The target is the head decoration protein.

Target sequence: MSTLAGTSTDAYTPRELFAGDAPVLTNAYTFAAAQTLAINSIVAFNTSGELVEWVPGAADSTATAVGITCEAVDTTSGAAVNPIYEGGYFNTDALNWPDGTTAAQKQAAFVGTAIHHRTLGYSG

Starting minibinder: QRLSRFYNERIREPKDNLPFLLLAILRHIIRSRDSERREEYIRFLREVFDRASEEQLRKAWEIAKKNGGAQFGLDVETYEEFLRRIREILQ

Predicted starting complex, target first:
Amino acid sequence: MSTLAGTSTDAYTPRELFAGDAPVLTNAYTFAAAQTLAINSIVAFNTSGELVEWVPGAADSTATAVGITCEAVDTTSGAAVNPIYEGGYFNTDALNWPDGTTAAQKQAAFVGTAIHHRTLGYSG
Amino acid sequence: QRLSRFYNERIREPKDNLPFLLLAILRHIIRSRDSERREEYIRFLREVFDRASEEQLRKAWEIAKKNGGAQFGLDVETYEEFLRRIREILQ
């Protein structure tokens, strides 16, 4: 559940997705069954090579952030292919980080991938 | 409220997706910080859990192992531990 933040101005939000003009890379992968993810959520591969929600600090492959959802994902009817961003420069504050993700975990997310992110200054 | 409507609608669908619904609801309860709606999501979990057959509960457990126990913050090594944790949440 996202919180209500800032003023309701359609043209200006603190959550602009991209942090620059860098090329954006997308691809599509199978998401595991039973996933309910919002747009711009962080994903990782499970051990079967299907995408699940990223779990910061996990002891398995789900601790390794590999992508960002391009759209909401609903696999409550079974595994399905959905698009993700797998490269580009993103606004840290526009990503839907799991509740409780620390600044250090965000900073370390996506290490070794083509995804980079940083906090943007708000411009209105 | 939007997620509440989403689950409410999905619970009324045919029973063959109950393992997927059970896991999605469970993950949300465990990973969400939204205490205001927690009781509502527990009610959804209880309804799905009560409707699911033993075979469907075992299927849910197999999927949970495949997706990784870290998603649920619980030990999914055995079926009995998986069920025990769900029953704790439903108390």

All structures and binding effects here were computed, so experiments might show something different.

## Trial 1: L21N, D34K, I63V

In the starting binder, Leu21 rested against target Thr76, Ile63 grazed target Ala33, and Asp34 had no consistent partner. With L21N, D34K and I63V, predicted binding went down. The variant could not be placed reliably on the target. Losing the leucine's nonpolar contact may have mattered, but the substitutions were not tested separately.

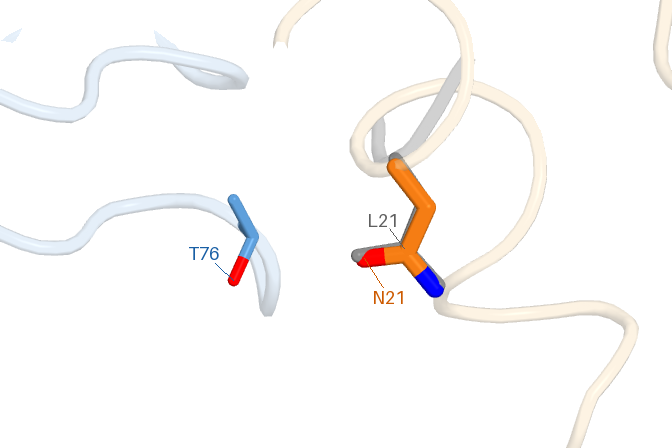
L21N overlaid on the earlier pose near target Thr76, with the old side chain gray, the new one orange and target residues blue. Dashes in these pictures mark polar contacts in a single prediction; some don't hold up in repeat predictions, and the text doesn't count them.

## Trial 2: F20M, L21R, N67V

Binder Phe20 lay across target Ala33, Ala34 and Thr76 to Gly78, with Leu21 also on Thr76. Binder Asn67 hydrogen-bonded to the target's Ala33 backbone and Asn46, and touched Val52. Relative to the baseline, still the starting design, F20M, L21R and N67V sharply lowered predicted affinity. No dependable binding geometry emerged. Valine cannot make side-chain hydrogen bonds, which was one plausible cause.

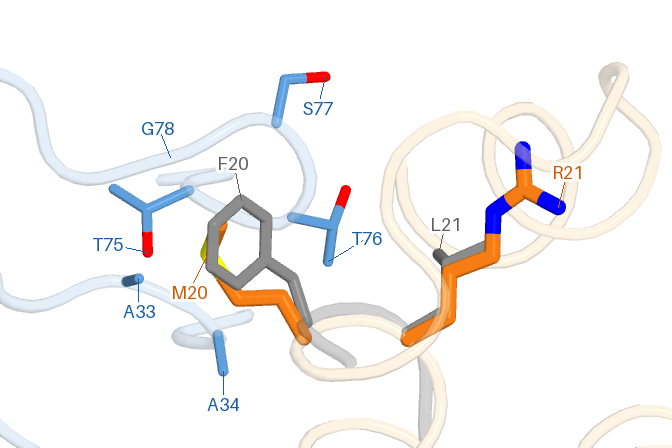
F20M and L21R overlaid on the earlier pose, beside target Ala33, Ala34 and Thr75 to Gly78.

## Trial 3: Y7N, A24F, A70I

Binder Tyr7 hydrogen-bonded to target Thr36. Binder Ala24 skimmed target Ala34, Thr36 and Thr76, while Ala70 skimmed target Val55, Ala58, Asp60 and Thr62. With Y7N, A24F and A70I, the modelled complex was far less stable. Its arrangement was uncertain, but the larger side chains may have crowded the interface, and asparagine may have lacked tyrosine's reach.

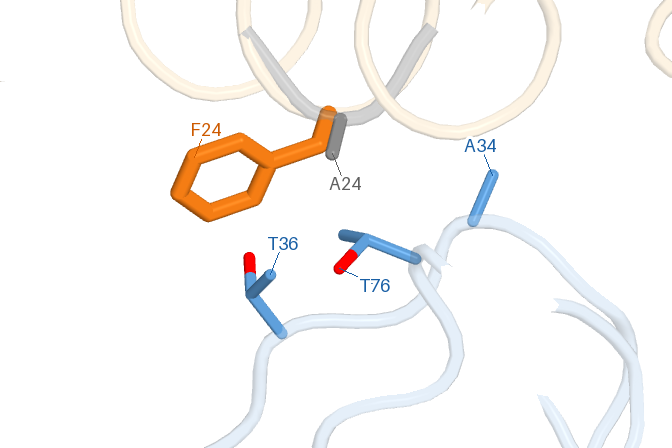
A24F superimposed on the earlier pose, among target Ala34, Thr36 and Thr76.

## Trial 4: R10K, F20N, K66R

Binder Arg10 formed a salt bridge with target Asp74, and Phe20 covered the target loops around Ala34 and Thr76. Binder Lys66 paired with target Glu50, touched Ser48 and bonded through its backbone to Asn46. Predicted binding by the R10K, F20N, K66R variant surpassed that of the baseline, and all three were carried forward.

Lys10 now hydrogen-bonded to target Thr76, while Asn20 sat against target Ala34 and Thr76 and bonded to the latter's backbone. Arg66 kept only the Ser48 contact, and binder Phe6 and Tyr7 lost their hold on the target. Hydrogen bonding to the Thr76 loop may have outweighed these losses, though no single substitution can be credited.

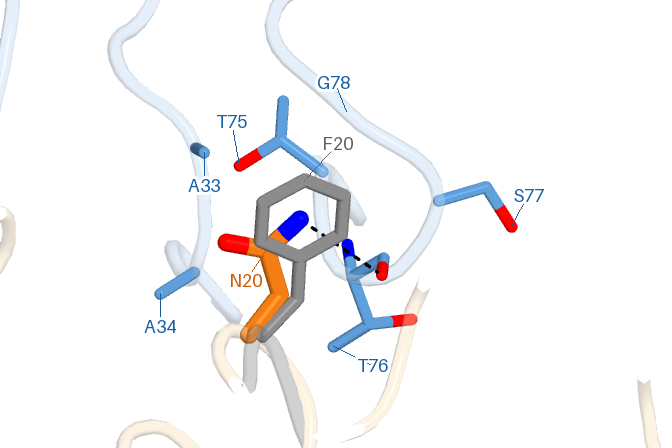
F20N beside target Ala33, Ala34 and Thr75 to Gly78.

## Trial 5: K10Y

K10Y replaced the helix 1 lysine that hydrogen-bonded to target Thr76. Once it was made, the binder was predicted to hold the target much more loosely. No trustworthy pose was found. A rigid, neutral ring probably suited the neighborhood of target Asp74 less well than flexible, positive lysine or arginine.

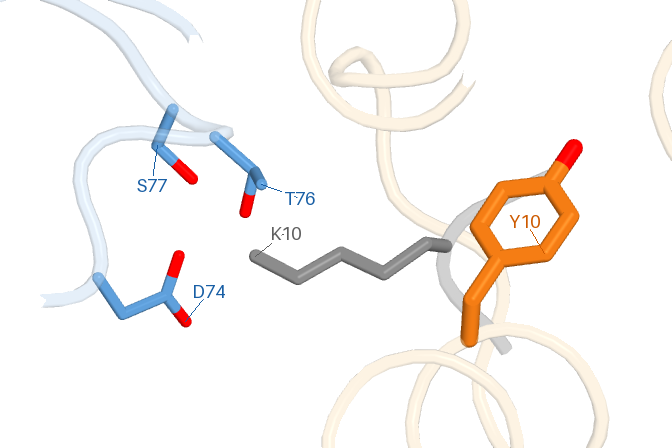
K10Y with target Asp74, Thr76 and Ser77.

## Trial 6: N67L

N67L altered only the helix 4 asparagine, which bonded to the target's Ala33 backbone and Asn46 and leaned on Val52. The variant was a far worse predicted binder than the baseline. Its placement was unresolved. Leucine is roughly asparagine's size but has no amide, suggesting that this site needed hydrogen bonding as well as fit.

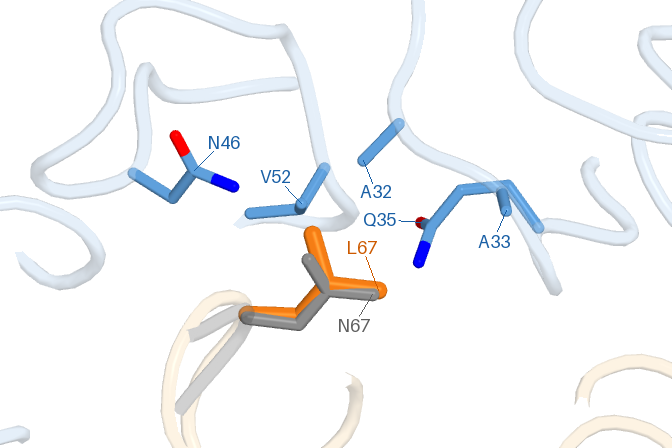
N67L overlaid on the earlier pose, near target Ala33, Asn46 and Val52.

## Trial 7: R66L, N67T, F72L

Binder Arg66 touched target Ser48, Asn67 engaged target Ala33, Asn46 and Val52, and Phe72 brushed target Ala34 and Gln35. With R66L, N67T and F72L, computed binding fell steeply. New contacts could not be assigned. Given trial 6, losing the Asn67 amide was a reasonable suspect, although the other changes could have contributed.

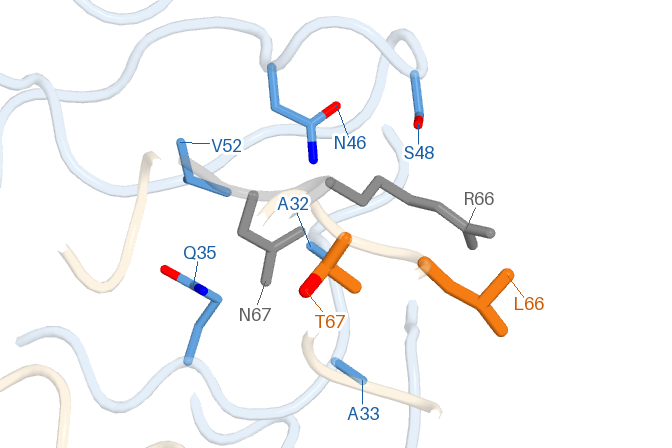
N67T and R66L near target Ala33, Asn46, Ser48 and Val52.

## Trial 8: R27E

Arg27, on the binder's helix 2, formed a salt bridge with target Glu53, and R27E reversed its charge. Relative to the baseline, predicted affinity was greatly lowered. The variant had no well-defined pose. The likely explanation was that an attraction to Glu53 had become a repulsion.

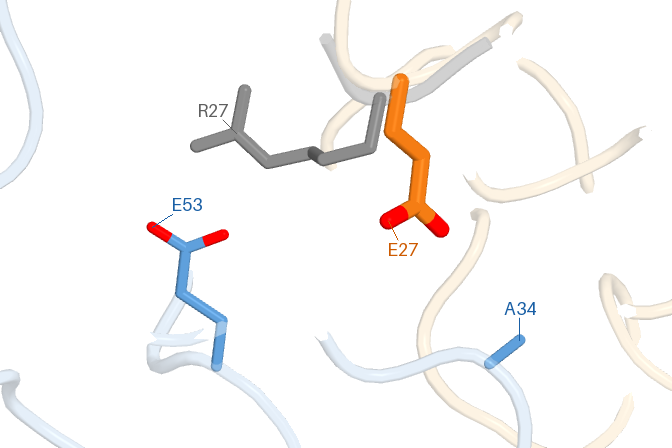
R27E superimposed on the earlier pose, with target Ala34 and Glu53.

## Trial 9: Y79F

Y79F removed the hydroxyl from a helix 5 tyrosine that had no lasting contact with the target. With this substitution, the modelled complex was more stable, and the variant became the baseline.

Phe79 also stayed off the interface. Elsewhere, binder Phe6 regained target Thr36 and Asp74, and Tyr7 recovered its hydrogen bond to Thr36, while bonds from binder Asn67 to target Asn46 and binder Gln71 to target Gln35 disappeared. A shift in helix packing was possible, but no direct contact explained the gain.

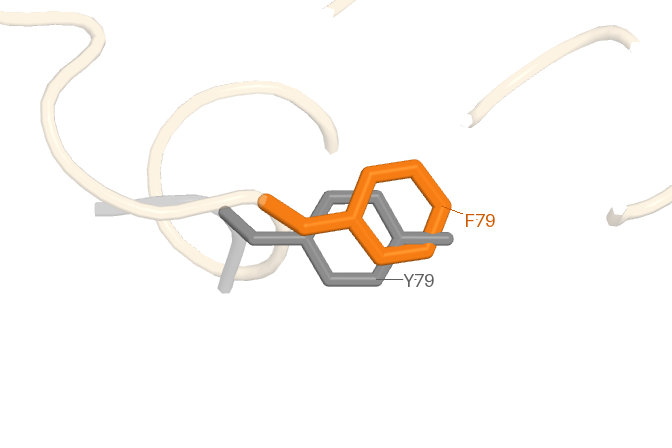
Y79F, with no target residue close enough to draw.

## Trial 10: H28R

Binder His28, on helix 2, hydrogen-bonded to target Thr36. Predicted binding by the H28R variant trailed far behind the baseline. Arg28 formed a salt bridge with target Glu53 in place of the Thr36 bond, and binder Leu21 came off target Thr76. A new salt bridge was thus no guarantee of improvement, though the contacts left the size of the loss unexplained.

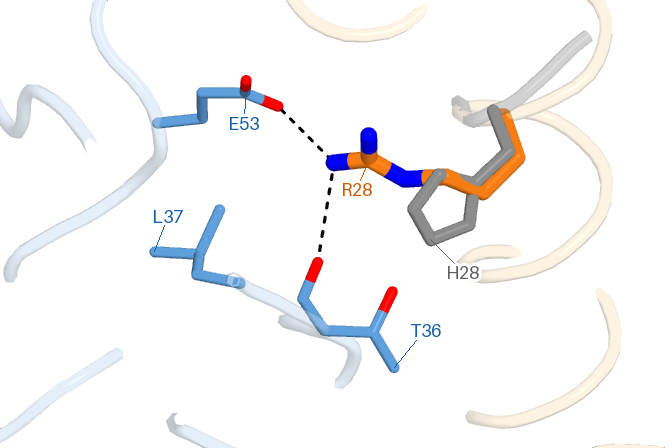
H28R with target Thr36, Leu37 and Glu53.

## Trial 11: L21A, L23S, A24L

Along helix 2, binder Leu21, Leu23 and Ala24 lay against target Thr76, Ala34 and Thr36, respectively. Once L21A, L23S and A24L were introduced, the binder was expected to bind much more loosely. It could not be positioned with confidence. Trimming the leucines while enlarging the alanine probably spoiled the fit of this helix.

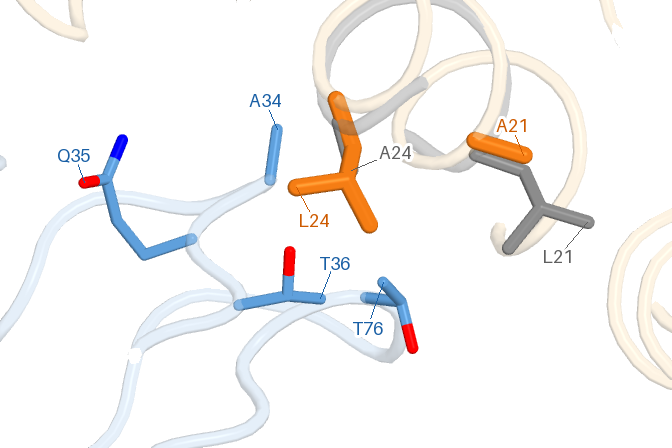
A24L and L21A overlaid on the earlier pose, near target Ala34, Gln35, Thr36 and Thr76.

## Trial 12: R2K

R2K changed an arginine near the binder's N-terminus that only grazed target Leu4. The variant was a worse predicted binder than the baseline. Lys2 kept the positive charge but made no persistent target contact. So marginal a contact offered little explanation for the decline.

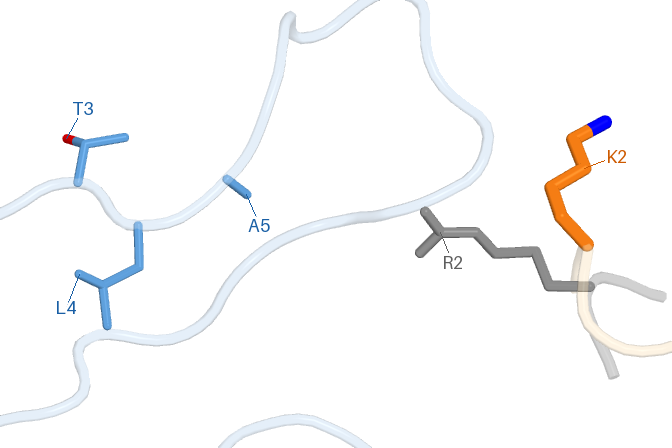
R2K beside target Thr3, Leu4 and Ala5.

## Trial 13: E9F, R27Y

Binder Glu9 had no regular target partner, whereas Arg27 paired with target Glu53. With E9F and R27Y, predicted binding dropped a long way. No reliable complex emerged. Tyrosine cannot supply the salt bridge, a reading consistent with trial 8, but an effect of E9F could not be excluded.

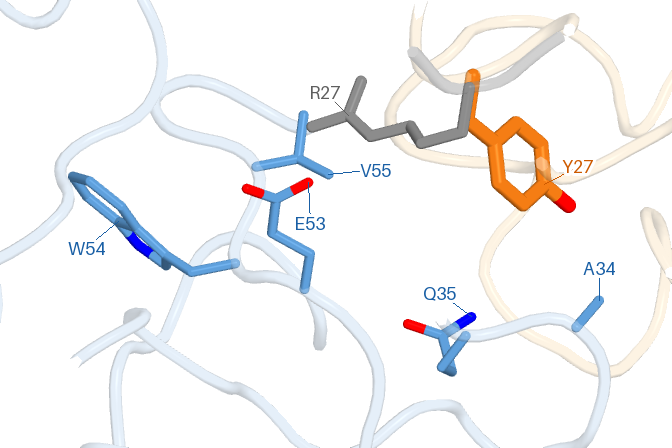
R27Y superimposed on the earlier pose, near target Ala34, Gln35 and Glu53 to Val55.

## Trial 14: R2S, N67D

Binder Arg2 brushed target Leu4, while Asn67 bonded to the target's Ala33 backbone and touched Val52. With R2S and N67D, the computed complex was much less stable.

Ser2 had no stable contact, and Asp67 merely skimmed target Ala32 and Asn46. Binder Leu21 and Leu23 lost their packing, and Gln71 lost its bond to the target's Glu53 backbone. Charged aspartate cannot donate a hydrogen bond to a backbone carbonyl, which may have loosened the interface, although R2S could share the blame.

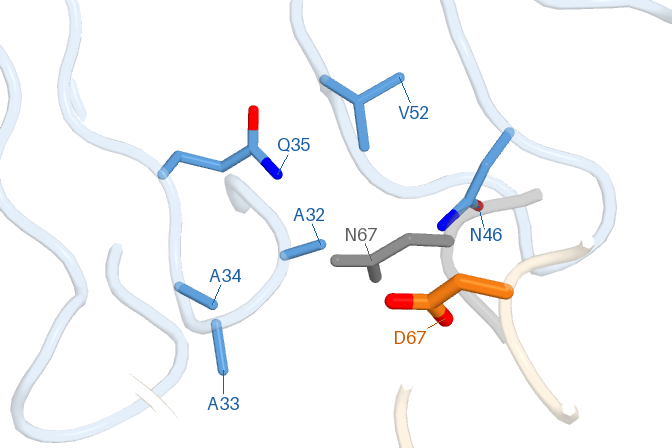
N67D among target Ala32 to Gln35, Asn46 and Val52.

## Trial 15: I11L, R27N, N67Q

Binder Ile11 had no sustained target contact, Arg27 paired with target Glu53, and Asn67 engaged target Ala33 and Val52. Predicted binding by the I11L, R27N, N67Q variant trailed that of the baseline.

Leu11 stayed uninvolved, Asn27 hardly reached Glu53, and Gln67 kept the Ala33 backbone bond but left Val52. Binder Ala24 gained packing with target Ala34, and binder His28 and Arg31 bonded to the backbones of target Thr36 and Trp54. However, binder Leu21, Arg66 and Gln71 lost interactions with target Thr76, Glu50 and Glu53, respectively. Keeping an amide may explain why this decline was milder than in other trials that replaced Asn67.

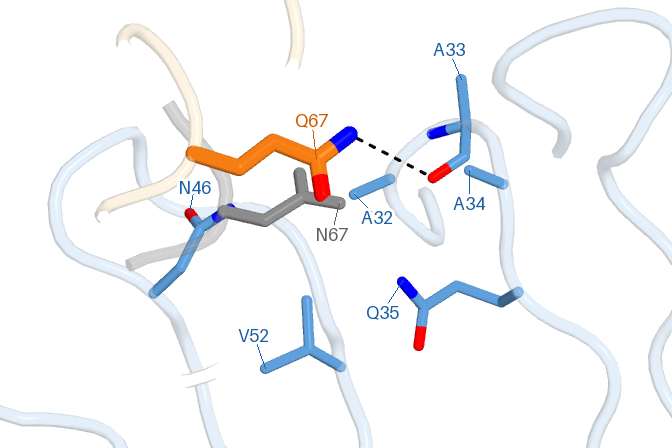
N67Q near target Ala33, Asn46 and Val52.

## Trial 16: R27N, R33I, N67T

Binder Arg33, in a loop, lay against target Asp99 and bonded to it through its own backbone. Binder Arg27 held target Glu53, and Asn67 held target Ala33 and Val52. Once R27N, R33I and N67T were made, modelled binding was far looser. The pose was indeterminate, perhaps because several separate anchors had been disturbed together.

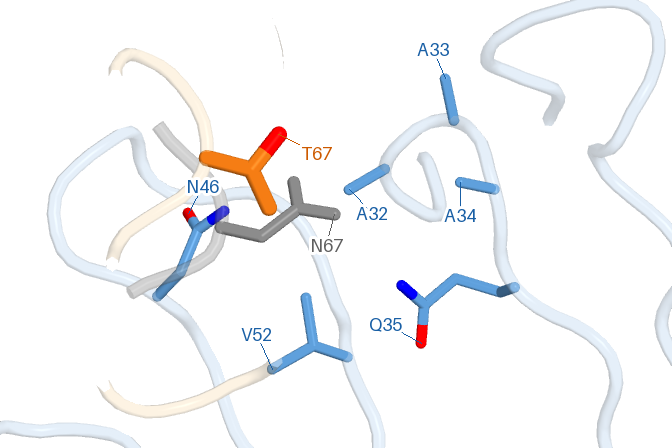
N67T with target Ala32 to Gln35, Asn46 and Val52.

## Trial 17: H28R, I63T

Binder His28 hydrogen-bonded to target Thr36, and Ile63, on helix 4, lightly touched target Ala33 and Ala34. The H28R, I63T variant was a better predicted binder than the baseline, and both substitutions were kept.

Arg28 again paired with target Glu53, and binder Leu21 again left target Thr76. Thr63 just reached Ala33, while binder Arg31 gained a bond to the backbone of target Asn96. Since H28R alone had fared badly on the same baseline, I63T made the difference in this pairing. The smaller residue may have let the helices settle differently, but it was never tested alone.

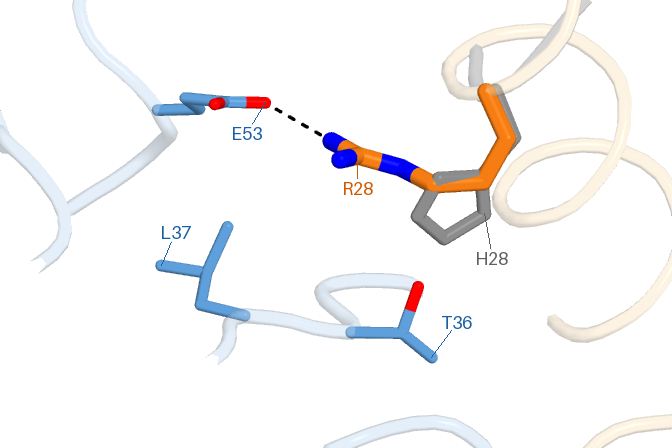
H28R beside target Thr36, Leu37 and Glu53.

## Trial 18: G69L

G69L replaced a binder loop glycine that had no consistent target contact. Predicted binding went up, and the substitution was kept. Leu69 found no steady partner either, and binder Ala70 lost its packing against target Val55. The contacts did not explain the gain, though leucine may have restricted the loop's flexibility.

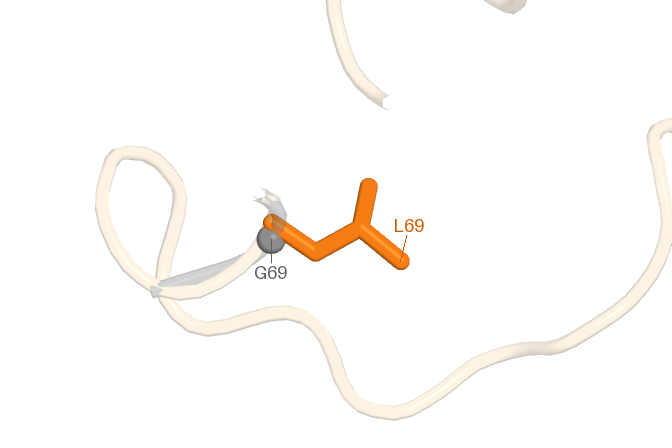
G69L, with no target residue near enough to show.

## What the predictions favor

The best design came from trial 18 and carried R10K, F20N, H28R, I63T, K66R, G69L and Y79F. It was predicted to bind far better than the start, with a confidently modelled interface.

Final sequence: QRLSRFYNEKIREPKDNLPNLLLAILRRIIRSRDSERREEYIRFLREVFDRASEEQLRKAWETAKRNGLAQFGLDVETFEEFLRRIREILQ

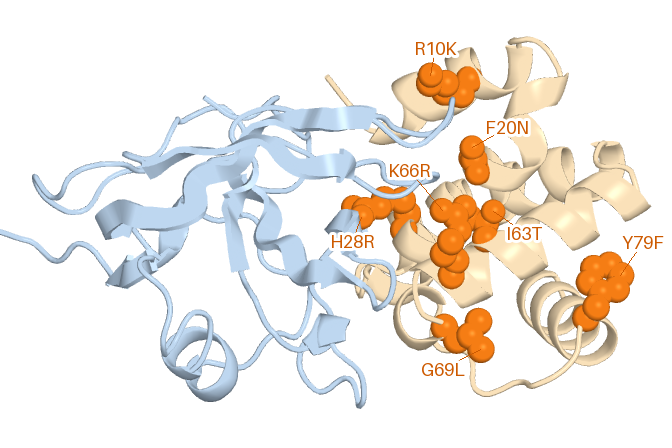
The final complex, with the target pale blue, the binder pale orange and side chains that differ from the start as orange spheres.

The predictions favor positive side chains opposite the target's acidic residues: binder Lys10 at Asp74, Arg66 at Glu50, and Arg27, Arg28 and Arg31 around Glu53, with Arg28 favored only alongside Thr63. They also favor amides that bond to the target's backbone, with binder Asn20 at Thr76, Asn67 at Ala33 and Gln71 at Glu53.

Close packing supports these polar contacts. Binder Phe6, Tyr7 and the small Ala24 gather around target Thr36, Leu23 covers target Ala34, and Arg33 lies along target Asp99 and Gly100. Without lasting contacts of their own, nonpolar Leu69 and Phe79 are also preferred in the binder.

The predictions argue against replacing binder Asn67, removing the positive charge at position 27 or putting tyrosine at position 10. Bulk at position 24 and loss of the helix 2 leucines also look unfavorable, although that evidence came only from combined substitutions.